Side-chain changes in a minibinder against a baseplate wedge protein

The target, a baseplate wedge protein from unclassified Cleopatravirinae, or possibly one domain of it: MMKICSKCKVPQDEANFHKSSSWCKLCKSLKYRAEYKSAPLSERPSRNIERERELNTARTKKHAKLNPKKRAARVAVRGMIPPVRCMGCCLEKKLEAHHDDYNKPKVVRWLCKECHTSWHMNNTPIE

The starting binder, 65 residues long: MSKIERQIEYLTEQFTRVSRELERVAARPDSGSEADRREIEELREQLKKISAELFELFDQLRREQ

Co-folded model of the target and the binder:
């Protein structure tokens, strides 16, 4: 079903909109970029960058230990052959395997990074 | 395997089939003809329709949890 973006006035598939949003995903992305650029960038010393990477790595390892279904689902997709096009935007892109439900590891959306990130901004996987 | 999961599998195969056909048409020498442009547009529309159906099925599967 087509929906008109209130910002750019272009009719687009409802899939190009987040739920309850009057702006298409592109216009909303540009708004976030504008707001991000207008805020002062964090100019952290190199030491702080290293600490942030170390904290992110530890958090990732902790999540893997605490959620074995998520780990198993990621292993289960290693043998699958992804399509060449993103199921979200229908463009040829590098794809990531996305799980709505980690209890169903063979049920996968094949999404580019942008569509995958957009899903997680509006949804939470079932664990 | 549930009925919805079988439908997702089927439509994923159709999405892949249509994607390959689109690549084939776009890879033709001199693919700028009016007939080729029309075929490409039709194939792109088919992909968007299958994508929408897949996303609805994925959403239905989540609701059945």
């Amino acid at each position: 079903m087509m929906k008109i973006c209130s910002k750019c006035k272009v009719p687009q598939d409802e899939a190009n909109f987040h739920k309850s949003s009057s702006w298409c995903k592109l216009c909303k992305s540009l708004k976030y970029r504008a707001e991000y650029k207008s805020a002062p960038l964090s100019e952290r010393p190199s030491r702080n960058i290293e600490r942030e990477r170390e904290l992110n790595t530890a958090r990732t390892k902790k999540h893997a230990k605490l959620n074995p279904k998520k780990r198993a689902a990621r292993v289960a997709v290693r043998g699958m052959i992804p399509p060449v096009r993103c199921m979200g935007c229908c463009l040829e892109k590098k794809l990531e395997a996305h799980h709505d439900d980690y209890n169903k590891p063979k049920v996968v959306r094949w999404l580019c990074k942008e569509c995958h990130t957009s899903w997680h901004m509006n949804n939470t996987p079932i664990e | 395997m549930s009925k919805i999961e079988r439908q997702i599998e089927y439509l994923t195969e159709q999405f892949t089939r249509v994607s390959r056909e689109l690549e084939r048409v776009a890879a033709r020498p001199d693919s700028g003809s009016e007939a080729d442009r029309r075929e490409i547009e039709e194939l792109r529309e088919q992909l968007k329709k299958i994508s929408a159906e897949l996303f609805e099925l994925f959403d239905q599967l989540r609701r059945e949890q």

The site consists mostly of target loops, running from Ile81 to Glu92 and from Asp100 to Val108, together with Arg109 and Leu111 on strands, the helical Trp119, and Thr124 and Ile126 near the C terminus. The binder lays two helices against it. Residues numbered up to 65 below are the binder's, and all higher numbers are the target's. Every structure and effect described here is a model's prediction, plausible but untested by experiment.

Each variant is built on the current lead, initially the starting binder, and compared with it. Mutations are carried forward only when a variant takes the lead.

In the mutant combining E5V and F15Q, predicted binding is greatly diminished. In the starting binder's first helix, Glu5 forms a salt bridge with target Lys104, while Phe15 rests against Arg85, Cys86, Met87 and Cys90. The variant cannot be placed reliably, so its contacts are unknown, although losing both a charge pair and a broad nonpolar surface could be costly.

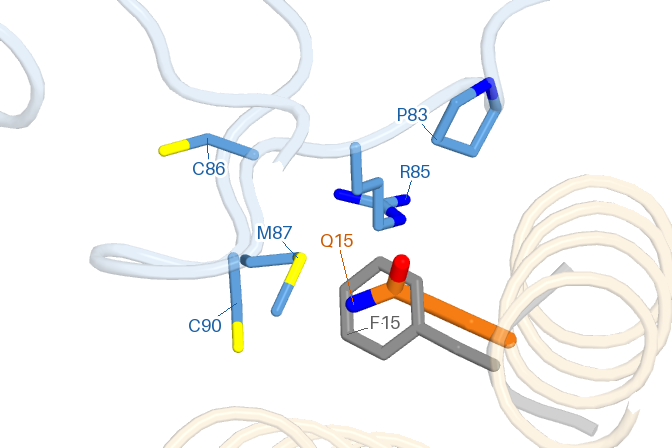
F15Q beside target Pro83, Arg85, Cys86, Met87 and Cys90, with the old side chain gray, the new one orange and target residues blue. Only one of the repeated predictions is pictured each time, with dashes for its possible hydrogen bonds; only those that persist from model to model count as bonds in the text.

With E23R and R62M, the binder is predicted to hold the target more firmly. On the first helix, Glu23 sits near the like-charged target Glu92; arginine turns that repulsion into a salt bridge and also touches Val84. On the second, Met62 gives up arginine's hydrogen bond to the Thr124 backbone but keeps Asp100 and Trp119 and adds the nonpolar Ile126. Either mutation could contribute, and the variant becomes the current lead.

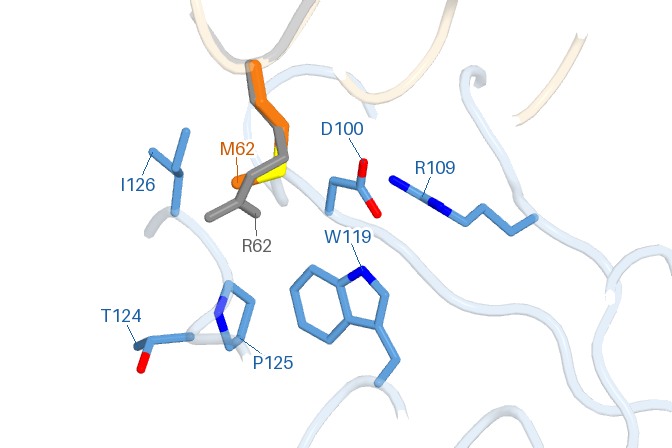
R62M among target Asp100, Trp119, Thr124 and Ile126.

Given R20Y and K48R, the binder is expected to bind more readily. Arg20 only brushes target Ile81 and Val84, whereas tyrosine lies against Pro83 and Val84 and hydrogen-bonds to the Pro82 backbone. Binder Ser19 also gains a bond to the Val84 backbone. Position 48 scarcely reaches Cys90 with either side chain, making tyrosine the likelier contributor, though it is not tested alone. Both mutations pass into the current lead.

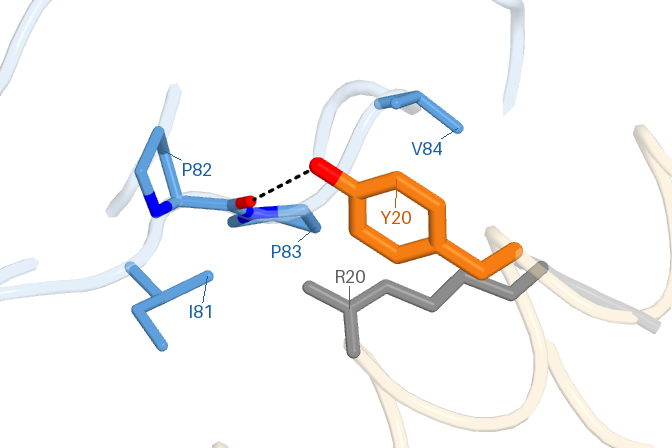
R20Y alongside target Ile81, Pro82, Pro83 and Val84.

In the Y20F and F58W mutant, modelled binding falls sharply. Without the hydroxyl, Phe20 cannot bond to target Pro82; it also leaves Pro83, and Ser19 loses its backbone bond. On the second helix, Trp58 retains Met87 and Arg109 but loses Val107 and Val108, perhaps because the larger ring fits poorly there.

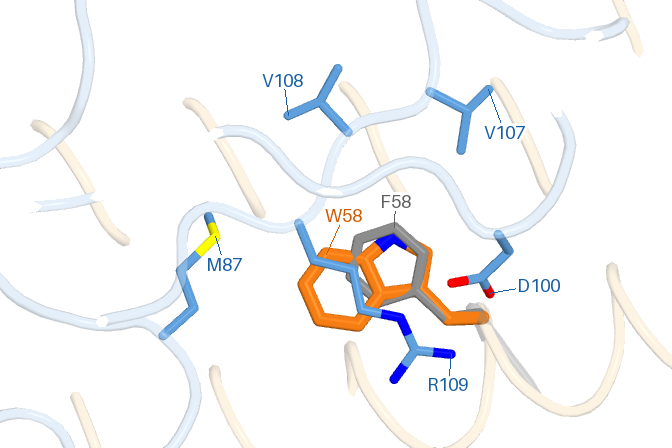
F58W with target Met87, Val107, Val108 and Arg109.

With S19V and Y20M, the predicted hold is less firm. Val19 touches target Val84 and Arg85 but has no hydroxyl to bond to the backbone, and Met20 finds no stable partner in place of tyrosine's. Binder Thr16 and Leu22 also lose Pro83 and Arg85, respectively, suggesting that this stretch of helix loosens.

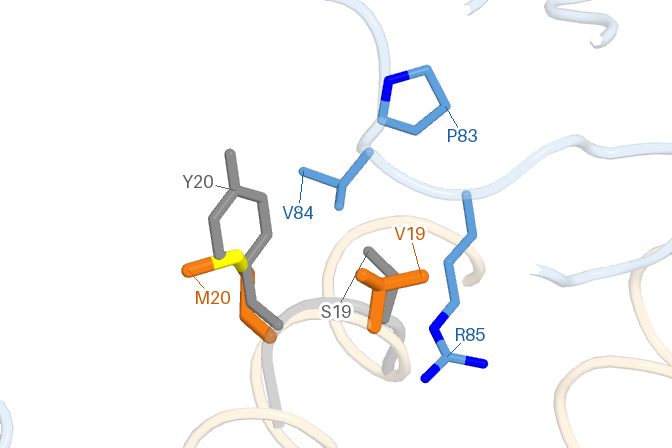
S19V and Y20M near target Pro83, Val84 and Arg85, with the old binder superimposed on the new pose.

Carrying Y20R and D59E, the binder is expected to bind far less readily. The restored Arg20 again merely grazes target Ile81 and Val84, and the Ser19 backbone bond disappears. Glu59 preserves aspartate's salt bridge with Arg109, so the loss of tyrosine is the more evident explanation.

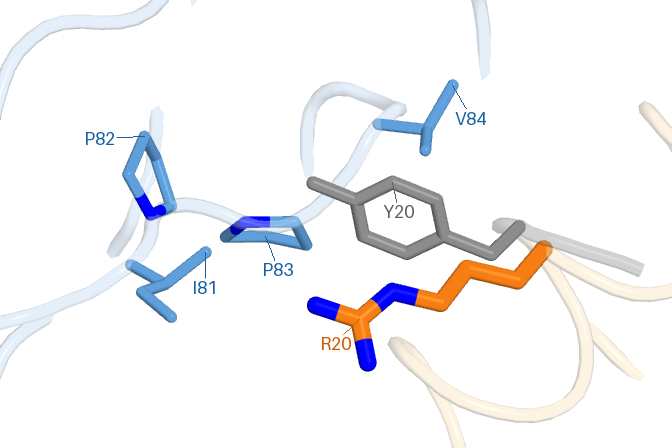
Y20R beside target Ile81, Pro82, Pro83 and Val84.

For the S19A and Q65R mutant, computed binding is diminished. The terminal Arg65 keeps glutamine's contact with target Ile126 and adds a salt bridge to Asp101. Ala19 still touches Arg85 but cannot bond to Val84, and the neighboring Tyr20 loses Pro82 and Pro83. The new charge pair apparently fails to compensate.

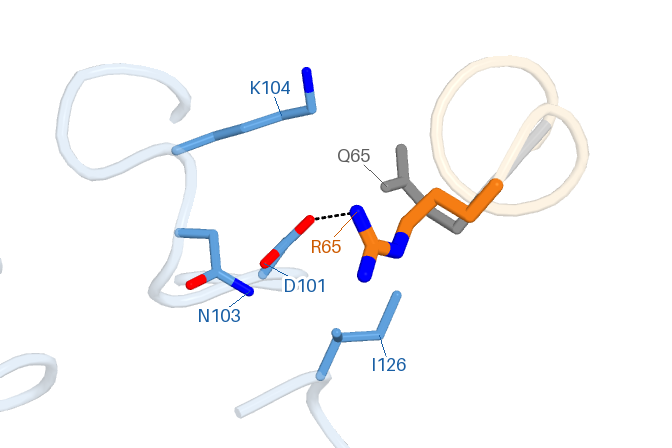
Q65R near target Asp101, Lys104 and Ile126.

With F15L and F55W, the binder is predicted to hold much less firmly. Phe15 spans target Pro83, Arg85, Cys86, Met87 and Cys90, but leucine retains only Pro83, and the backbone bonds from Ser19 and Tyr20 vanish. Trp55, on the second helix, keeps phenylalanine's Met87, Gly88 and Arg109 and adds Leu111 and Trp119. The visible damage thus centers on the first helix.

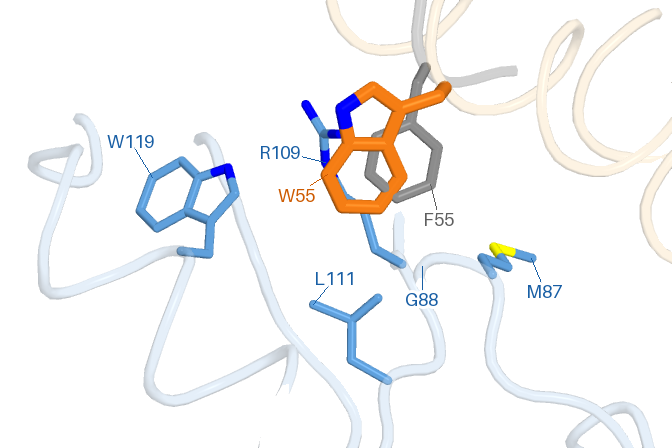
F55W among target Met87, Gly88, Arg109, Leu111 and Trp119.

Bearing R23H and F58Y, the binder is modelled as binding much less readily. His23 replaces the salt bridge to target Glu92 with a hydrogen bond and no longer reaches Val84. Tyr58 bonds to the Val108 backbone but leaves Met87, while binder Asp59 loses its salt bridge with Arg109. The new hydrogen bonds seem a poor exchange for the lost charge pairs and packing.

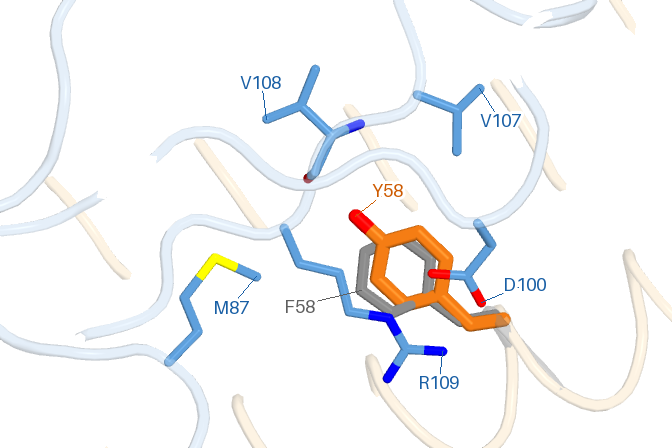
F58Y with target Met87, Val107, Val108 and Arg109, the old binder being overlaid on the new pose.

In the Y20N and L61E mutant, predicted binding is severely diminished, and no dependable pose emerges. Asparagine lacks the ring that tyrosine lays on target Pro83 and Val84. Glutamate introduces a charge where Leu61, late in the second helix, packs against Lys104 and Val107. Either could be disruptive.

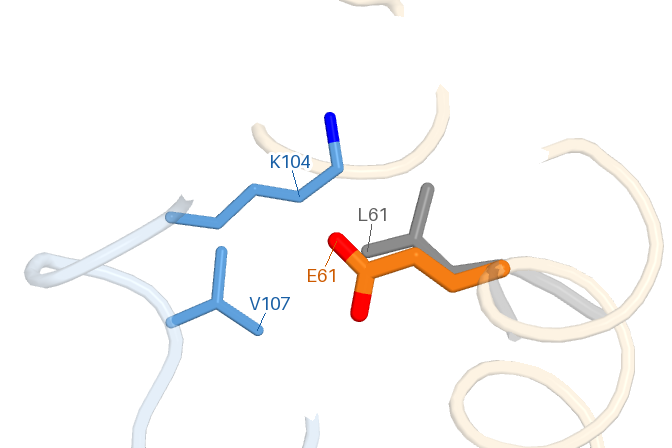
L61E beside target Lys104 and Val107, with the variant placed on the earlier design's pose.

With R48Q and F55M, the predicted hold is about as firm as before. Gln48 settles against target Cys90, which arginine hardly reaches, while Met55 keeps Met87 but relinquishes Gly88 and Arg109. A ring at position 55 therefore appears dispensable, unless the changes offset each other. The current lead is retained.

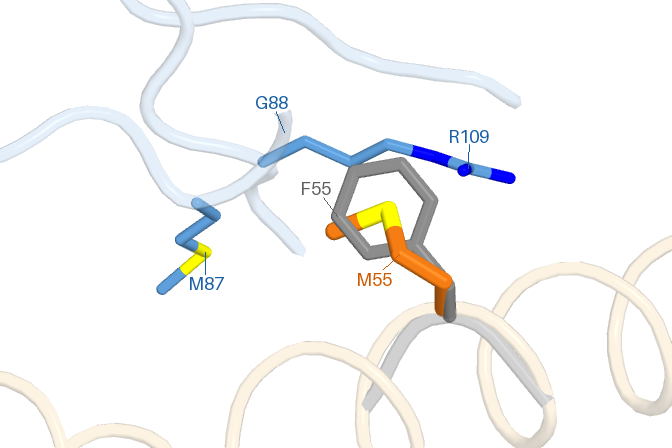
F55M near target Met87, Gly88 and Arg109, with the old binder aligned to the new pose.

Given E5Q and L22I, the binder is expected to bind much as before. Gln5 loses target Lys104, including the salt bridge, but stays on Val107, and Ile22 touches Arg85 as leucine does. That salt bridge seems to contribute little, which casts suspicion on F15Q in the first variant, although valine at position 5 is not cleared. Neither mutation is adopted.

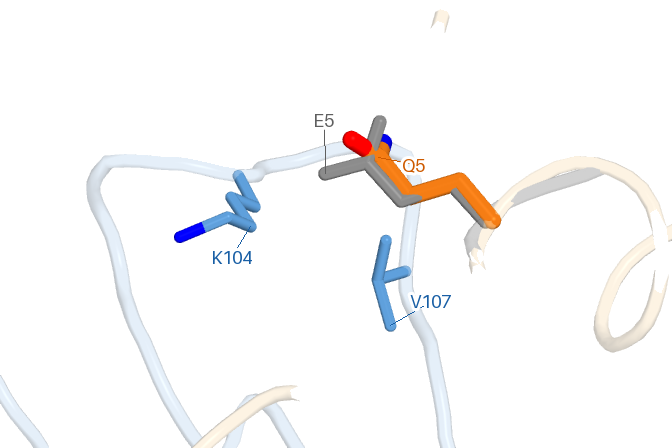
E5Q next to target Lys104 and Val107.

For the F55W and M62Y mutant, computed binding is essentially preserved. Trp55 adds target Leu111 to phenylalanine's contacts. Tyr62 keeps methionine's Asp100, Trp119 and Ile126 and bonds to the Thr124 backbone. These additions bring no clear gain, and the current lead stands. Tolerance of Trp55 here points to F15L as the likelier cause of the earlier decline.

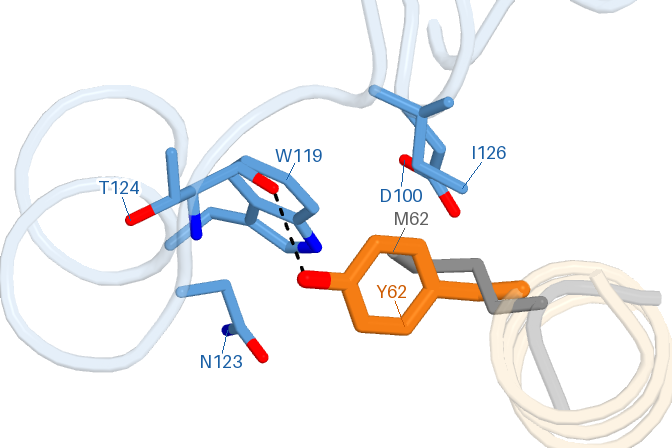
M62Y among target Asp100, Trp119, Thr124 and Ile126.

With T12E and M62R, the modelled hold is far weaker. Thr12, on the first helix, packs against target Met87, whereas the charged glutamate makes only glancing contact. Arg62 bonds to the Asp100 and Thr124 backbones but loses Trp119. Binder Phe15 and Thr16 also leave Pro83 and Ser19 loses its bond, suggesting a disturbance along the first helix.

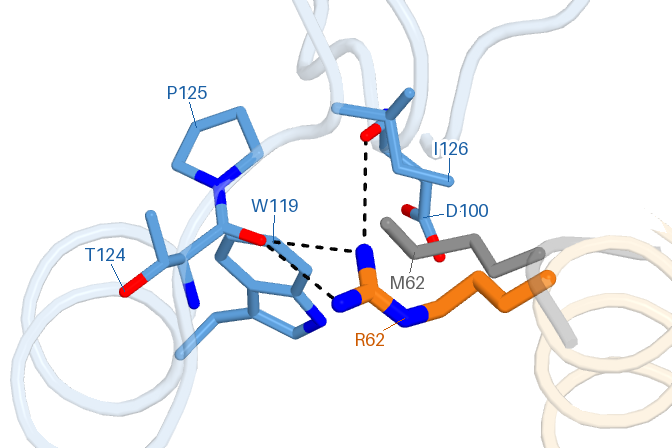
M62R with target Asp100, Trp119, Thr124 and Ile126, the old binder being superimposed on the new pose.

Carrying T12I and M62R, the binder is expected to bind far less readily. Ile12 maintains the contact with target Met87, and Arg62 touches Asp100 and Trp119 and bonds to Thr124 but loses Ile126. These modest changes do not explain so large a drop. Arg62 is common to this variant and the preceding one, hinting that its charge suits the patch poorly, but both also replace Thr12.

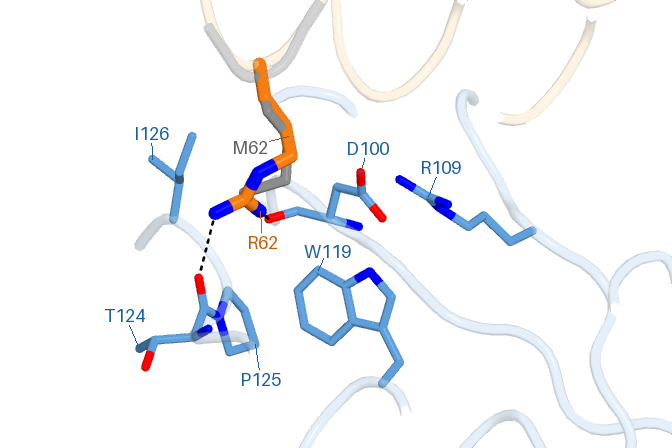
M62R beside target Asp100, Trp119, Thr124 and Ile126.

In the S19L and L22I mutant, predicted binding is greatly diminished, and the binder's position becomes uncertain. Both original residues touch target Arg85. Since Ile22 is tolerated alongside E5Q, Leu19 is the stronger suspect: it cannot make serine's bond to the Val84 backbone and may crowd the loop.

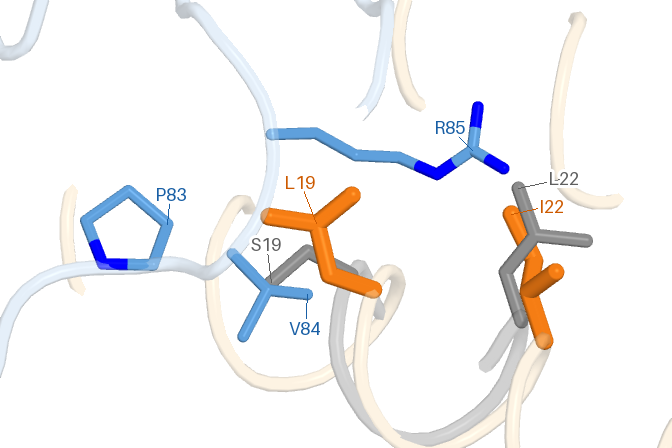
S19L and L22I near target Pro83, Val84 and Arg85, with the variant overlaid on the earlier design's pose.

With E5Q and F55L, the binder is predicted to hold about as firmly. Gln5 again keeps target Val107 without Lys104, and Leu55 only skims Met87, Gly88 and Arg109, against which phenylalanine packs. Close packing at position 55 thus seems optional. The current lead is unchanged.

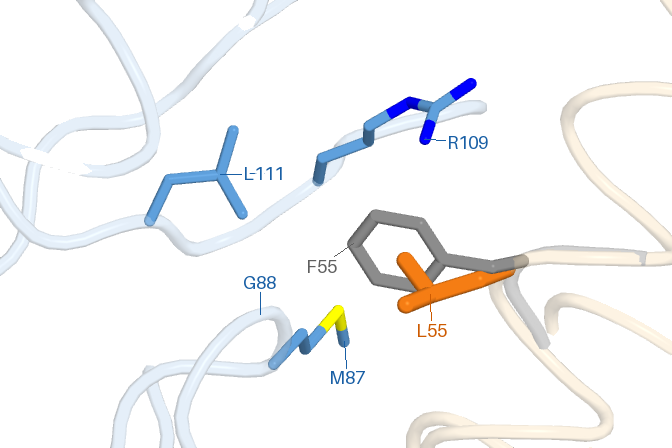
F55L beside target Met87, Gly88, Arg109 and Leu111.

Bearing F15I and S51L, the binder is expected to bind less readily. Ile15 retains target Pro83, Arg85 and Met87 but misses Cys86 and Cys90. On the second helix, Leu51 trades serine's bond to the Met87 backbone for packing against Met87 and Cys90. Ser19 and Tyr20 lose their backbone bonds as Thr16 gains one to Val84, suggesting a less favorable seating on the loop.

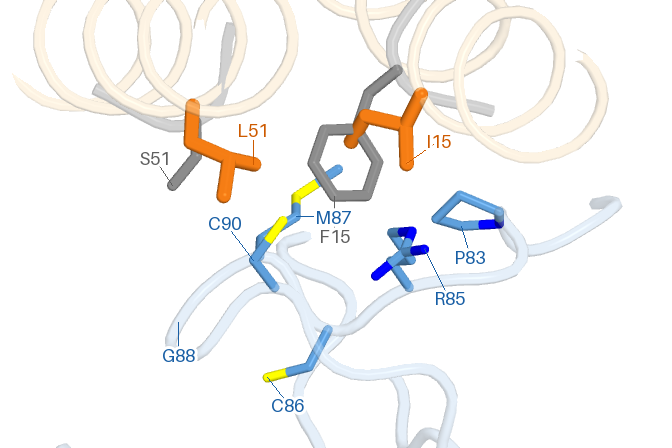
F15I and S51L among target Pro83, Arg85, Cys86, Met87 and Cys90.

The best design overall carries R20Y, E23R, K48R and R62M. It is predicted to bind far better than the starting binder, through a confidently modelled interface.

Its sequence: MSKIERQIEYLTEQFTRVSYELRRVAARPDSGSEADRREIEELREQLRKISAELFELFDQLMREQ

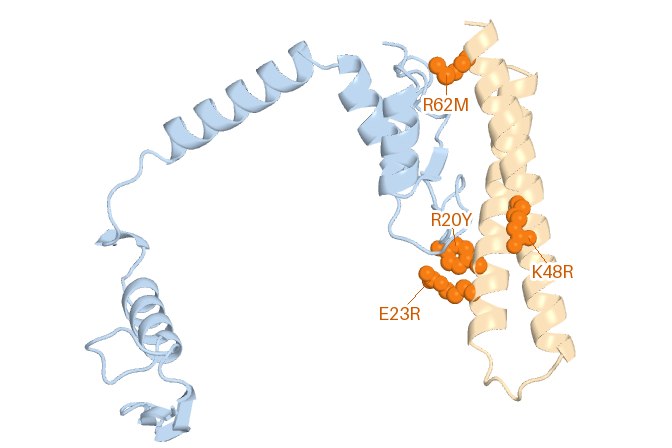
The final complex, with the target pale blue, the binder pale orange and side chains differing from the start as orange spheres.

Because mutations come in pairs, preferences at single positions remain inferences. The predictions chiefly favor a close fit to the target loop from Pro82 to Cys90: a broad phenylalanine ring at binder position 15, a small hydroxyl-bearing serine at 19, and a tyrosine at 20 that both packs and bonds to the backbone. Arginine at 23 complements target Glu92. Around target Met87, Val107 and Arg109, they favor retaining Thr12, Ser51, Phe58, Asp59 and Leu61, while the patch at Trp119 and Ile126 suits an uncharged methionine or tyrosine at 62.

Positions 5, 22, 48 and 55 accept some substitutions without clear benefit. The predictions argue against replacing Phe15 or Tyr20, putting nonpolar residues at 19, enlarging the ring at 58, or placing charge at 12, 61 or 62. Above all, they disfavor gaining contacts elsewhere at the expense of the hydrogen bonds to the target's Pro82 and Val84 backbone.